# Fitting a nanobody to a strand surface of mixed chemistry

A surface of β-strands with charged side chains scattered among hydrophobic ones poses a chemical problem: a binder that covers the nonpolar patches also takes water away from nearby charges and backbone groups. This site belongs to a Tat pathway signal sequence domain protein from Phyllobacteriaceae, and the binder is a nanobody. Every structure and effect described here comes from computation, with nothing measured.

Target sequence: MVGSLRRLYPASTAALLALTSFSPATALAAQTQAQSAHDISVELNKLEPLGKGCRAYVVVDNATDAAYSVLKLDIVLFRPDGVIDRRIAIDLGPLPANKKDVKTFDLEATPCSQIGSMFVNDVLECKSGEQDVSDCLDRFAVSSRGPATLSK

Starting nanobody: QVQLQESGGGLVQPGGSLRLSCAASGDNFDKYTMGWYRQAPGHQRELVAVKGARGRAAYTESVKGRFTISRDNARKMVYLQMNSLKPEDTAVYYCNAAIPTRGPRLYEWEDYWGQGTQVTVSS

Folding the sequences together gives this model.
């Protein structure tokens, strides 16, 4: 009686091999989240000390067929304790179609340690060629790789 | 190019509420970032709330959850609803309109100010 029950269990071990096929699906989730949300990504990549100030590295990835000549942003800087430190206005343009760019901005009076977060308060100007684009705040996603956050 | 006039300040007990109003005149109201600053005696003027034409508002930490900035572009009005007021909120409150101008790497802000309205929270 014992030998026939042991032979049935080898078929059960073959079914466990099907559970290992989950690995390909994990790469899909990360890719779809980043690409399906917005056509333009704006990443605060690094804050680098520069004298008494800070150099911000912003990676802008325009995954669209449209070029943008101007993308001017109103940005509020928060200290780590959440006090508003200052406002800045920056232009991320020009953004060529289907191209990733690195933009740098030097904050001469603001040490990197004083930057807790950056908040995109508004889009001040947005153009594709000479045409104004009115919905630009909705056309890009923001992210950060460092301890300072970037939000909208 | 824009002129600003605040109203709605006054004396209020701790825990009370006030609504400040700012009337703007001039062209291109929609192009300005609007904000509220405050200045207590012996302190620097501080930005407490800011709102662009379309985006979310930003608040300094000490007022977050208690103050709400809003704007009515058709009437060229900006408001600051102040709830759960504390003695520390006692200050002259200034309406601000700002628009970027030319600058070497970052754009400078051109700022326009109202005359201010006093808010006093009695202890």
């Amino acid at each position: 009686m014992v030998g026939s029950l042991r032979r049935l269990y080898p078929a059960s071990t073959a079914a466990l091999l099907a559970l290992t096929s989950f690995s390909p699906a994990t790469a899909l989730a990360a890719q779809t989240q980043a690409q399906s949300a917005h056509d333009i990504s704006v990443e605060l990549n690094k804050l680098e000390p520069l004298g008494k100030g800070c150099r911000a590295y912003v990676v802008v990835d325009n995954a669209t067929d449209a070029a943008y000549s101007v993308l001017k942003l109103d940005i509020v800087l928060f200290r780590p304790d959440g006090v508003i430190d200052r406002r800045i206005a920056i232009d991320l343009g020009p953004l060529p179609a289907n191209k990733k760019d690195v933009k740098t901005f030097d904050l001469e009076a603001t040490p990197c340690s004083q930057i807790g977060s950056m908040f995109v308060n508004d889009v001040l100007e947005c153009k594709s060629g000479e045409q104004d684009v009115s919905d630009c705040l909705d056309r890009f996603a923001v992210s950060s790789r460092g301890p300072a956050t970037l939000s909208k | 190019q824009v002129q600003l006039q605040e109203s709605g300040g006054g004396l209020v007990q701790p825990g009370g509420s006030l609504r400040l109003s700012c009337a703007a005149s001039g062209d291109n109201f929609d192009k300005y970032t609007m904000g509220w600053y405050r200045q207590a005696p012996g302190h620097q003027r501080e930005l407490v709330a800011v709102k662009g034409a379309r985006g979310r508002a930003a608040y300094t930490e000490s007022v977050k959850g208690r103050f709400t900035i809003s704007r009515d572009n058709a009437r060229k009005m900006v408001y600051l609803q102040m709830n759960s007021l504390k003695p520390e909120d006692t200050a002259v409150y200034y309406c601000n309109a700002a628009i970027p101008t030319r600058g070497p790497r970052l754009y400078e802000w051109e700022d326009y100010w109202g005359q201010g309205t006093q808010v006093t929270v009695s202890s």

Each design is made from, and compared with, the best one so far, called the template.

## 1. W109A

Binder W109, in CDR3, lies against target D74, R87, I88, A89 and L124 and hydrogen-bonds to the R87 backbone. With alanine, predicted binding is far weaker. The nanobody can no longer be placed reliably, suggesting that the large ring anchors the interface.

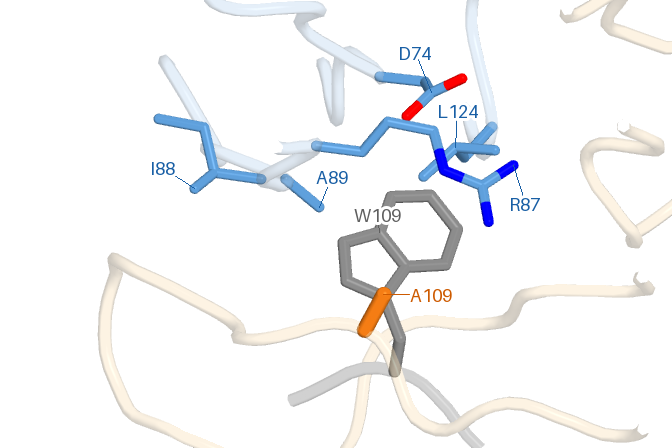
W109A near target D74, R87, I88, A89 and L124, with the old side chain gray, the new one orange and target residues blue. These views use one predicted model apiece and draw its polar contacts as dashes; only those that persist from model to model count as bonds in the text.

## 2. D111E

Binder D111, also in CDR3, forms a salt bridge with target R87. Glutamate comes out ahead in the prediction and enters the template. The bridge persists, and binder N96 gains a hydrogen bond to R87. The extra methylene may let the arginine settle where more partners can reach it.

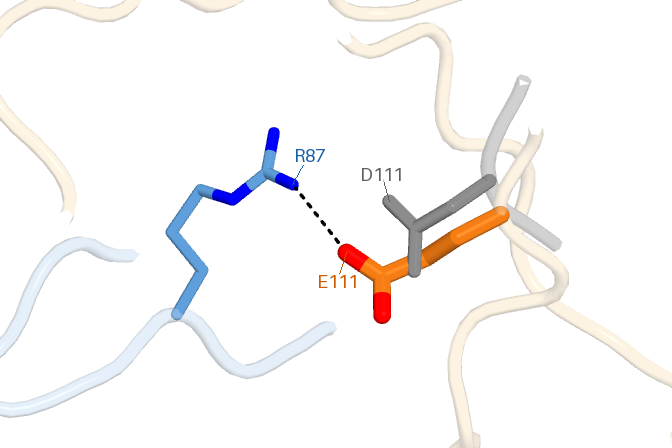
D111E beside target R87.

## 3. P104S

Binder P104 in CDR3 has no consistent target contact. Serine brings a predicted gain and is kept. It only grazes target D91, while binder P100 now rests against target K72. Removing proline's backbone constraint may help the loop fit.

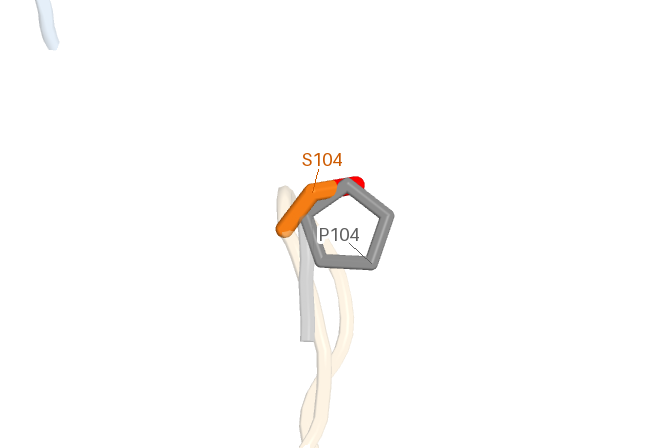
P104S, with no target residue near enough to draw.

## 4. E111W

Binder E111 pairs its negative charge with target R87. Tryptophan is strongly disfavored by the calculation, so glutamate stays. The ring hardly meets R87, which also loses its hydrogen bonds from binder Y37 and N96. An acid here probably organizes the whole polar network around the arginine.

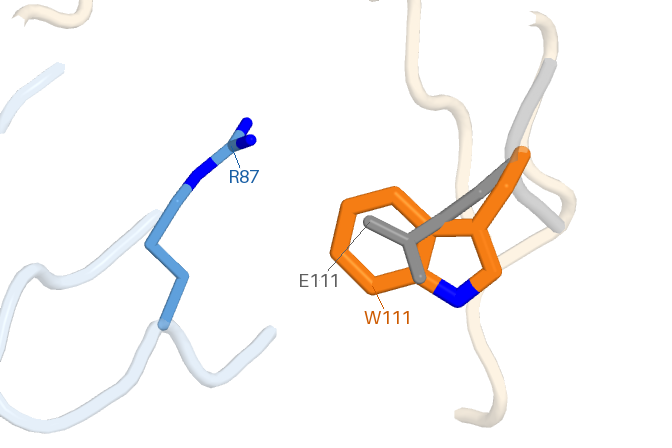
E111W beside target R87.

## 5. T33N+V50N+Y107Q

Binder T33 in CDR1 hydrogen-bonds to target D74, and V50 in CDR2 contacts target R87 and N121. Binder Y107 in CDR3 covers target K72, A89, I90 and D91, pairing backbones with A89. The combination gives a large predicted loss and is discarded. No dependable bound arrangement emerges. Polar amides may be costly to bury here, but no single edit can be blamed.

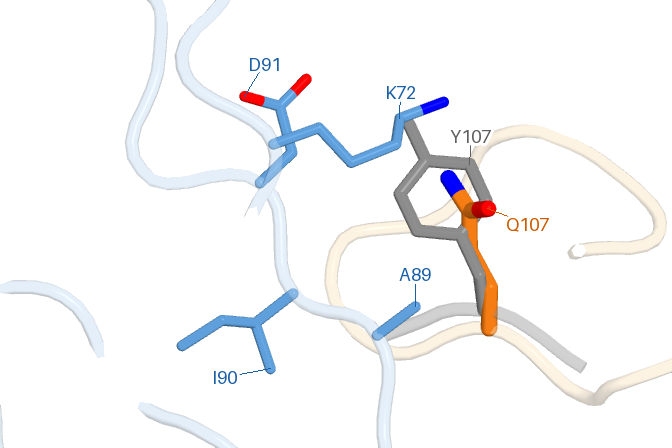
Y107Q near target K72, A89, I90 and D91.

## 6. T33V+R56G+Y107L

Binder T33 and Y107 start with those same contacts, while R56 in CDR2 leans on target F119 and hydrogen-bonds to the target K152 backbone. This design is favored by the calculation and becomes the template.

V33 contacts target D74 without a hydrogen bond, G56 pairs backbones with target N121, and binder L107 keeps the K72 and A89 packing and the backbone bond. Binder R105 gains bonds to the target backbone at D91 and G93, though binder R54 loses one to V123 and P100 leaves K72. Glycine may let CDR2 approach the strand more closely, but the contributions cannot be separated.

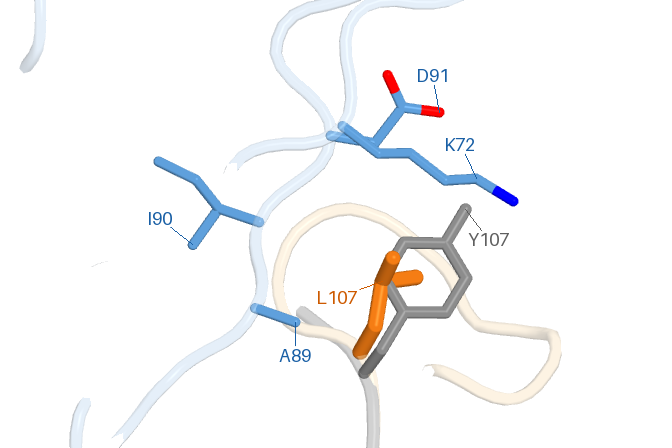
Y107L near target K72, A89, I90 and D91.

## 7. D30S

Binder D30 in CDR1 makes no lasting contact with the target. Serine is predicted to be harmless but no improvement, and the template stands. It finds no steady partner either, which probably explains why the charge matters little.

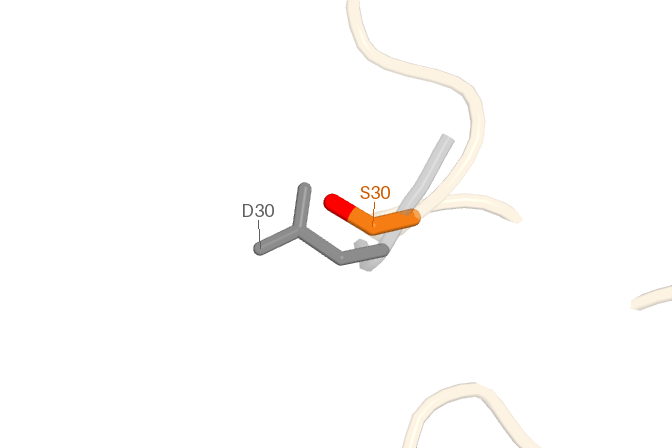
D30S, with no target residue within drawing range.

## 8. W109V

Binder W109 still spans target D74, R87, I88, A89 and L124. Valine comes out far behind in the prediction and is dropped. It merely brushes A89, and binder Y37 and R105 lose hydrogen bonds to the target. Binder V33 and L107 gain some packing, but not enough to compensate. Hydrophobicity alone seems insufficient without a ring's reach and flat face.

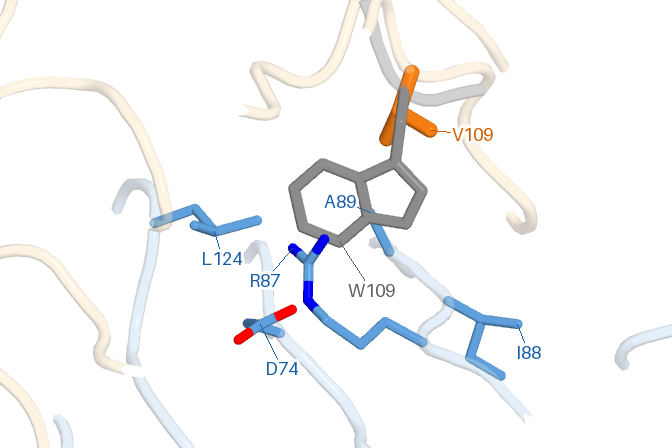
W109V among target D74, R87, I88, A89 and L124.

## 9. A53P+A57N+R105G

In CDR2, the backbone of binder A53 hydrogen-bonds to target D122, and A57 skims target F119 and N121. Binder R105 in CDR3 bonds to the target backbone at D91 and G93 and lies against target F105 and the like-charged K103. Predicted binding is stronger, and all three edits are carried forward.

P53 rests on target D122 and L124, the N57 backbone bonds to target N121, and G105 retains backbone pairing with D91. Binder R54 gains bonds to the target backbone at V123 and V133, while binder A58 loses contact with V76. A stiffer CDR2 and relief of charge repulsion are both plausible causes, though neither is isolated.

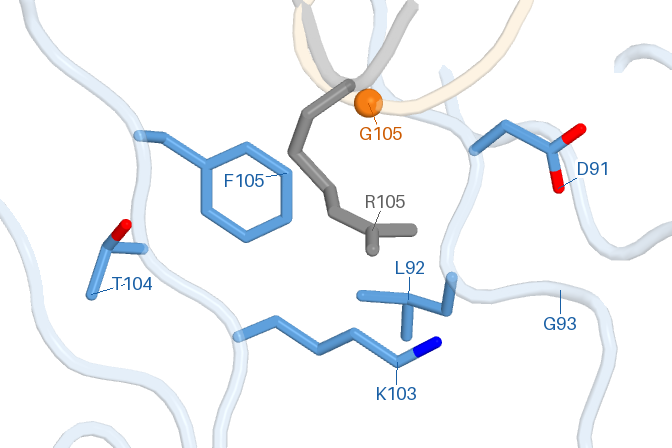
R105G near target D91, G93, K103 and F105.

## 10. V50A+G52Y+E111Y

In CDR2, binder V50 lightly touches target D74, V76, R87 and N121, and G52 just reaches target N121 and D122. Binder E111 holds the R87 salt bridge. Together the edits are predicted to be very harmful, and none is kept. The calculation finds no convincing complex. Losing the acid could be enough, as design 4 suggests, though tyrosine at 52 may also crowd the interface.

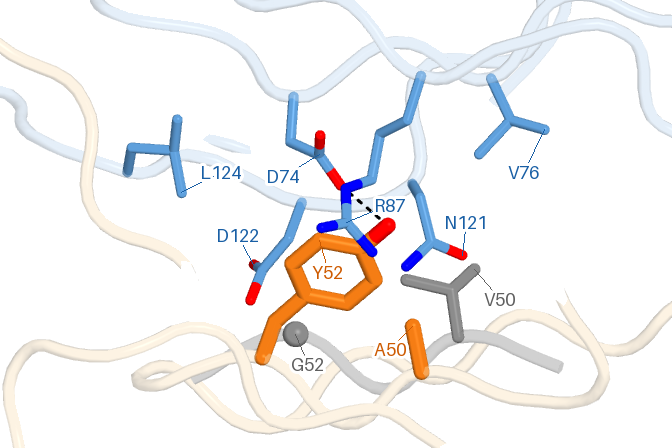
G52Y and V50A near target D74, V76, R87, N121, D122 and L124.

## 11. R54G+N57T+R102D

Binder R54 hydrogen-bonds to target D122, V123 and V133, N57 bonds through its backbone to target N121, and R102 in CDR3 has no regular partner. The prediction is essentially unchanged, so the template remains.

G54 and T57 preserve the backbone bonds to D122 and N121, and D102 grazes target K72. Position 54 loses V123 and V133, and binder P53 loses its D122 packing. Backbone bonding may matter more than side chains here, although opposing effects could also cancel.

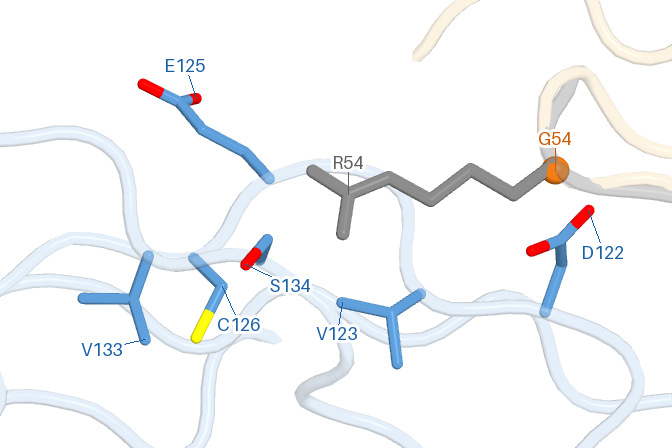
R54G near target D122, V123 and V133.

## 12. L106A

Binder L106 in CDR3 sits against the target's L107. Alanine comes out about level in the prediction and is not adopted. It contacts target F105 instead, so one modest nonpolar contact may be replacing another.

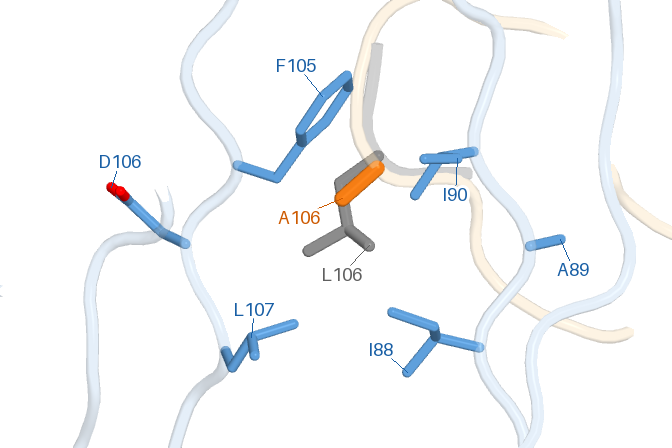
L106A near target I88, F105 and L107.

## 13. L107Y

Binder L107 lies over target K72, A89 and I90 and pairs backbones with A89. Restoring tyrosine leaves predicted binding about the same, and leucine stays. The ring adds contact with target D91, and binder P100 meets K72 and A89. The packing and backbone bond common to both residues appear sufficient, which hints that the gain in design 6 owes more to its other edits.

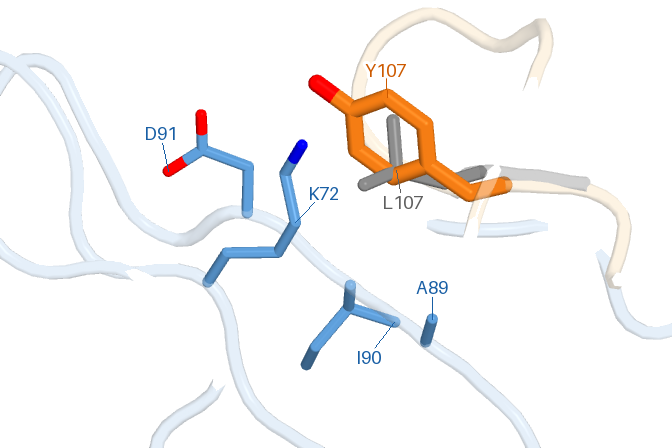
L107Y near target K72, A89, I90 and D91.

## 14. V50L

Binder V50 sits just within reach of target D74, V76, R87 and N121. Leucine produces a predicted loss and is set aside. It presses on R87, and the binder A58 backbone gains a bond to N121, but framework residue T60 loses its bond to the target I84 backbone. The extra bulk may shift the nanobody away from that loop.

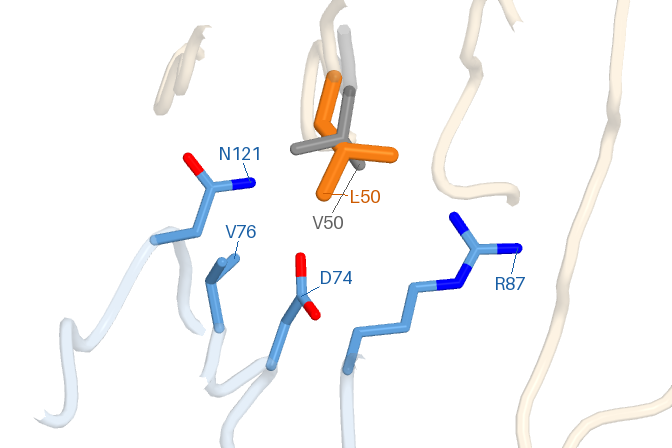
V50L near target D74, V76, R87 and N121.

## 15. W109Y

Binder W109 covers target D74, R87, I88, A89 and L124 and bonds to the R87 backbone. The calculation shows no clear preference for either ring, so the template keeps tryptophan. Tyrosine retains the packing on R87, I88, A89 and L124 and hydrogen-bonds to D74 instead. Alongside alanine and valine, this suggests that the position needs a broad aromatic side chain, perhaps with a hydrogen-bond donor.

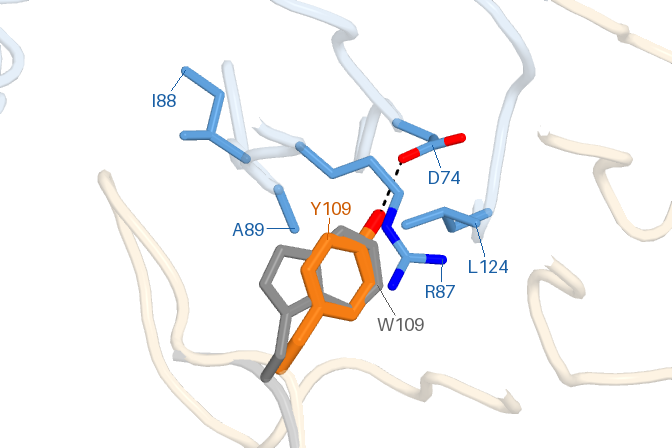
W109Y among target D74, R87, I88, A89 and L124.

## What this target wants from a binder

Design 9 is the best overall, with a confidently modelled interface and far stronger predicted binding than the start. It carries T33V+A53P+R56G+A57N+P104S+R105G+Y107L+D111E.

Final nanobody: QVQLQESGGGLVQPGGSLRLSCAASGDNFDKYVMGWYRQAPGHQRELVAVKGPRGGNAYTESVKGRFTISRDNARKMVYLQMNSLKPEDTAVYYCNAAIPTRGSGLLEWEEYWGQGTQVTVSS

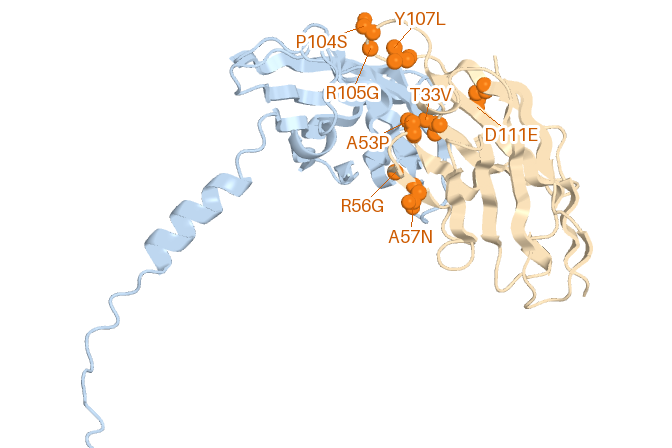
The final complex, with the target pale blue, the binder pale orange and side chains that differ from the start as orange spheres.

The predictions most clearly favor tryptophan or tyrosine at binder 109, covering the patch around target A89 and L124, and an acid at binder 111, preferably glutamate, joining Y37 and N96 around target R87. Leucine and tyrosine serve about equally at binder 107.

The favored design also makes extensive use of backbone hydrogen bonds, from CDR3 to target A89 and D91 and from CDR2 to target N121 and D122. Framework residues L47, T60 and E61 meet the target loop containing G82 and I84, though they are never varied. Serine is preferred to proline at binder 104, while positions 30 and 106 tolerate the smaller residues tried.

The predictions argue against small aliphatic residues at binder 109, a neutral aromatic in place of the acid at 111, and added bulk at 50. They favor a binder that keeps a broad ring against the strands, pairs the target's arginine with an acid, and brings its own backbone close enough to hydrogen-bond.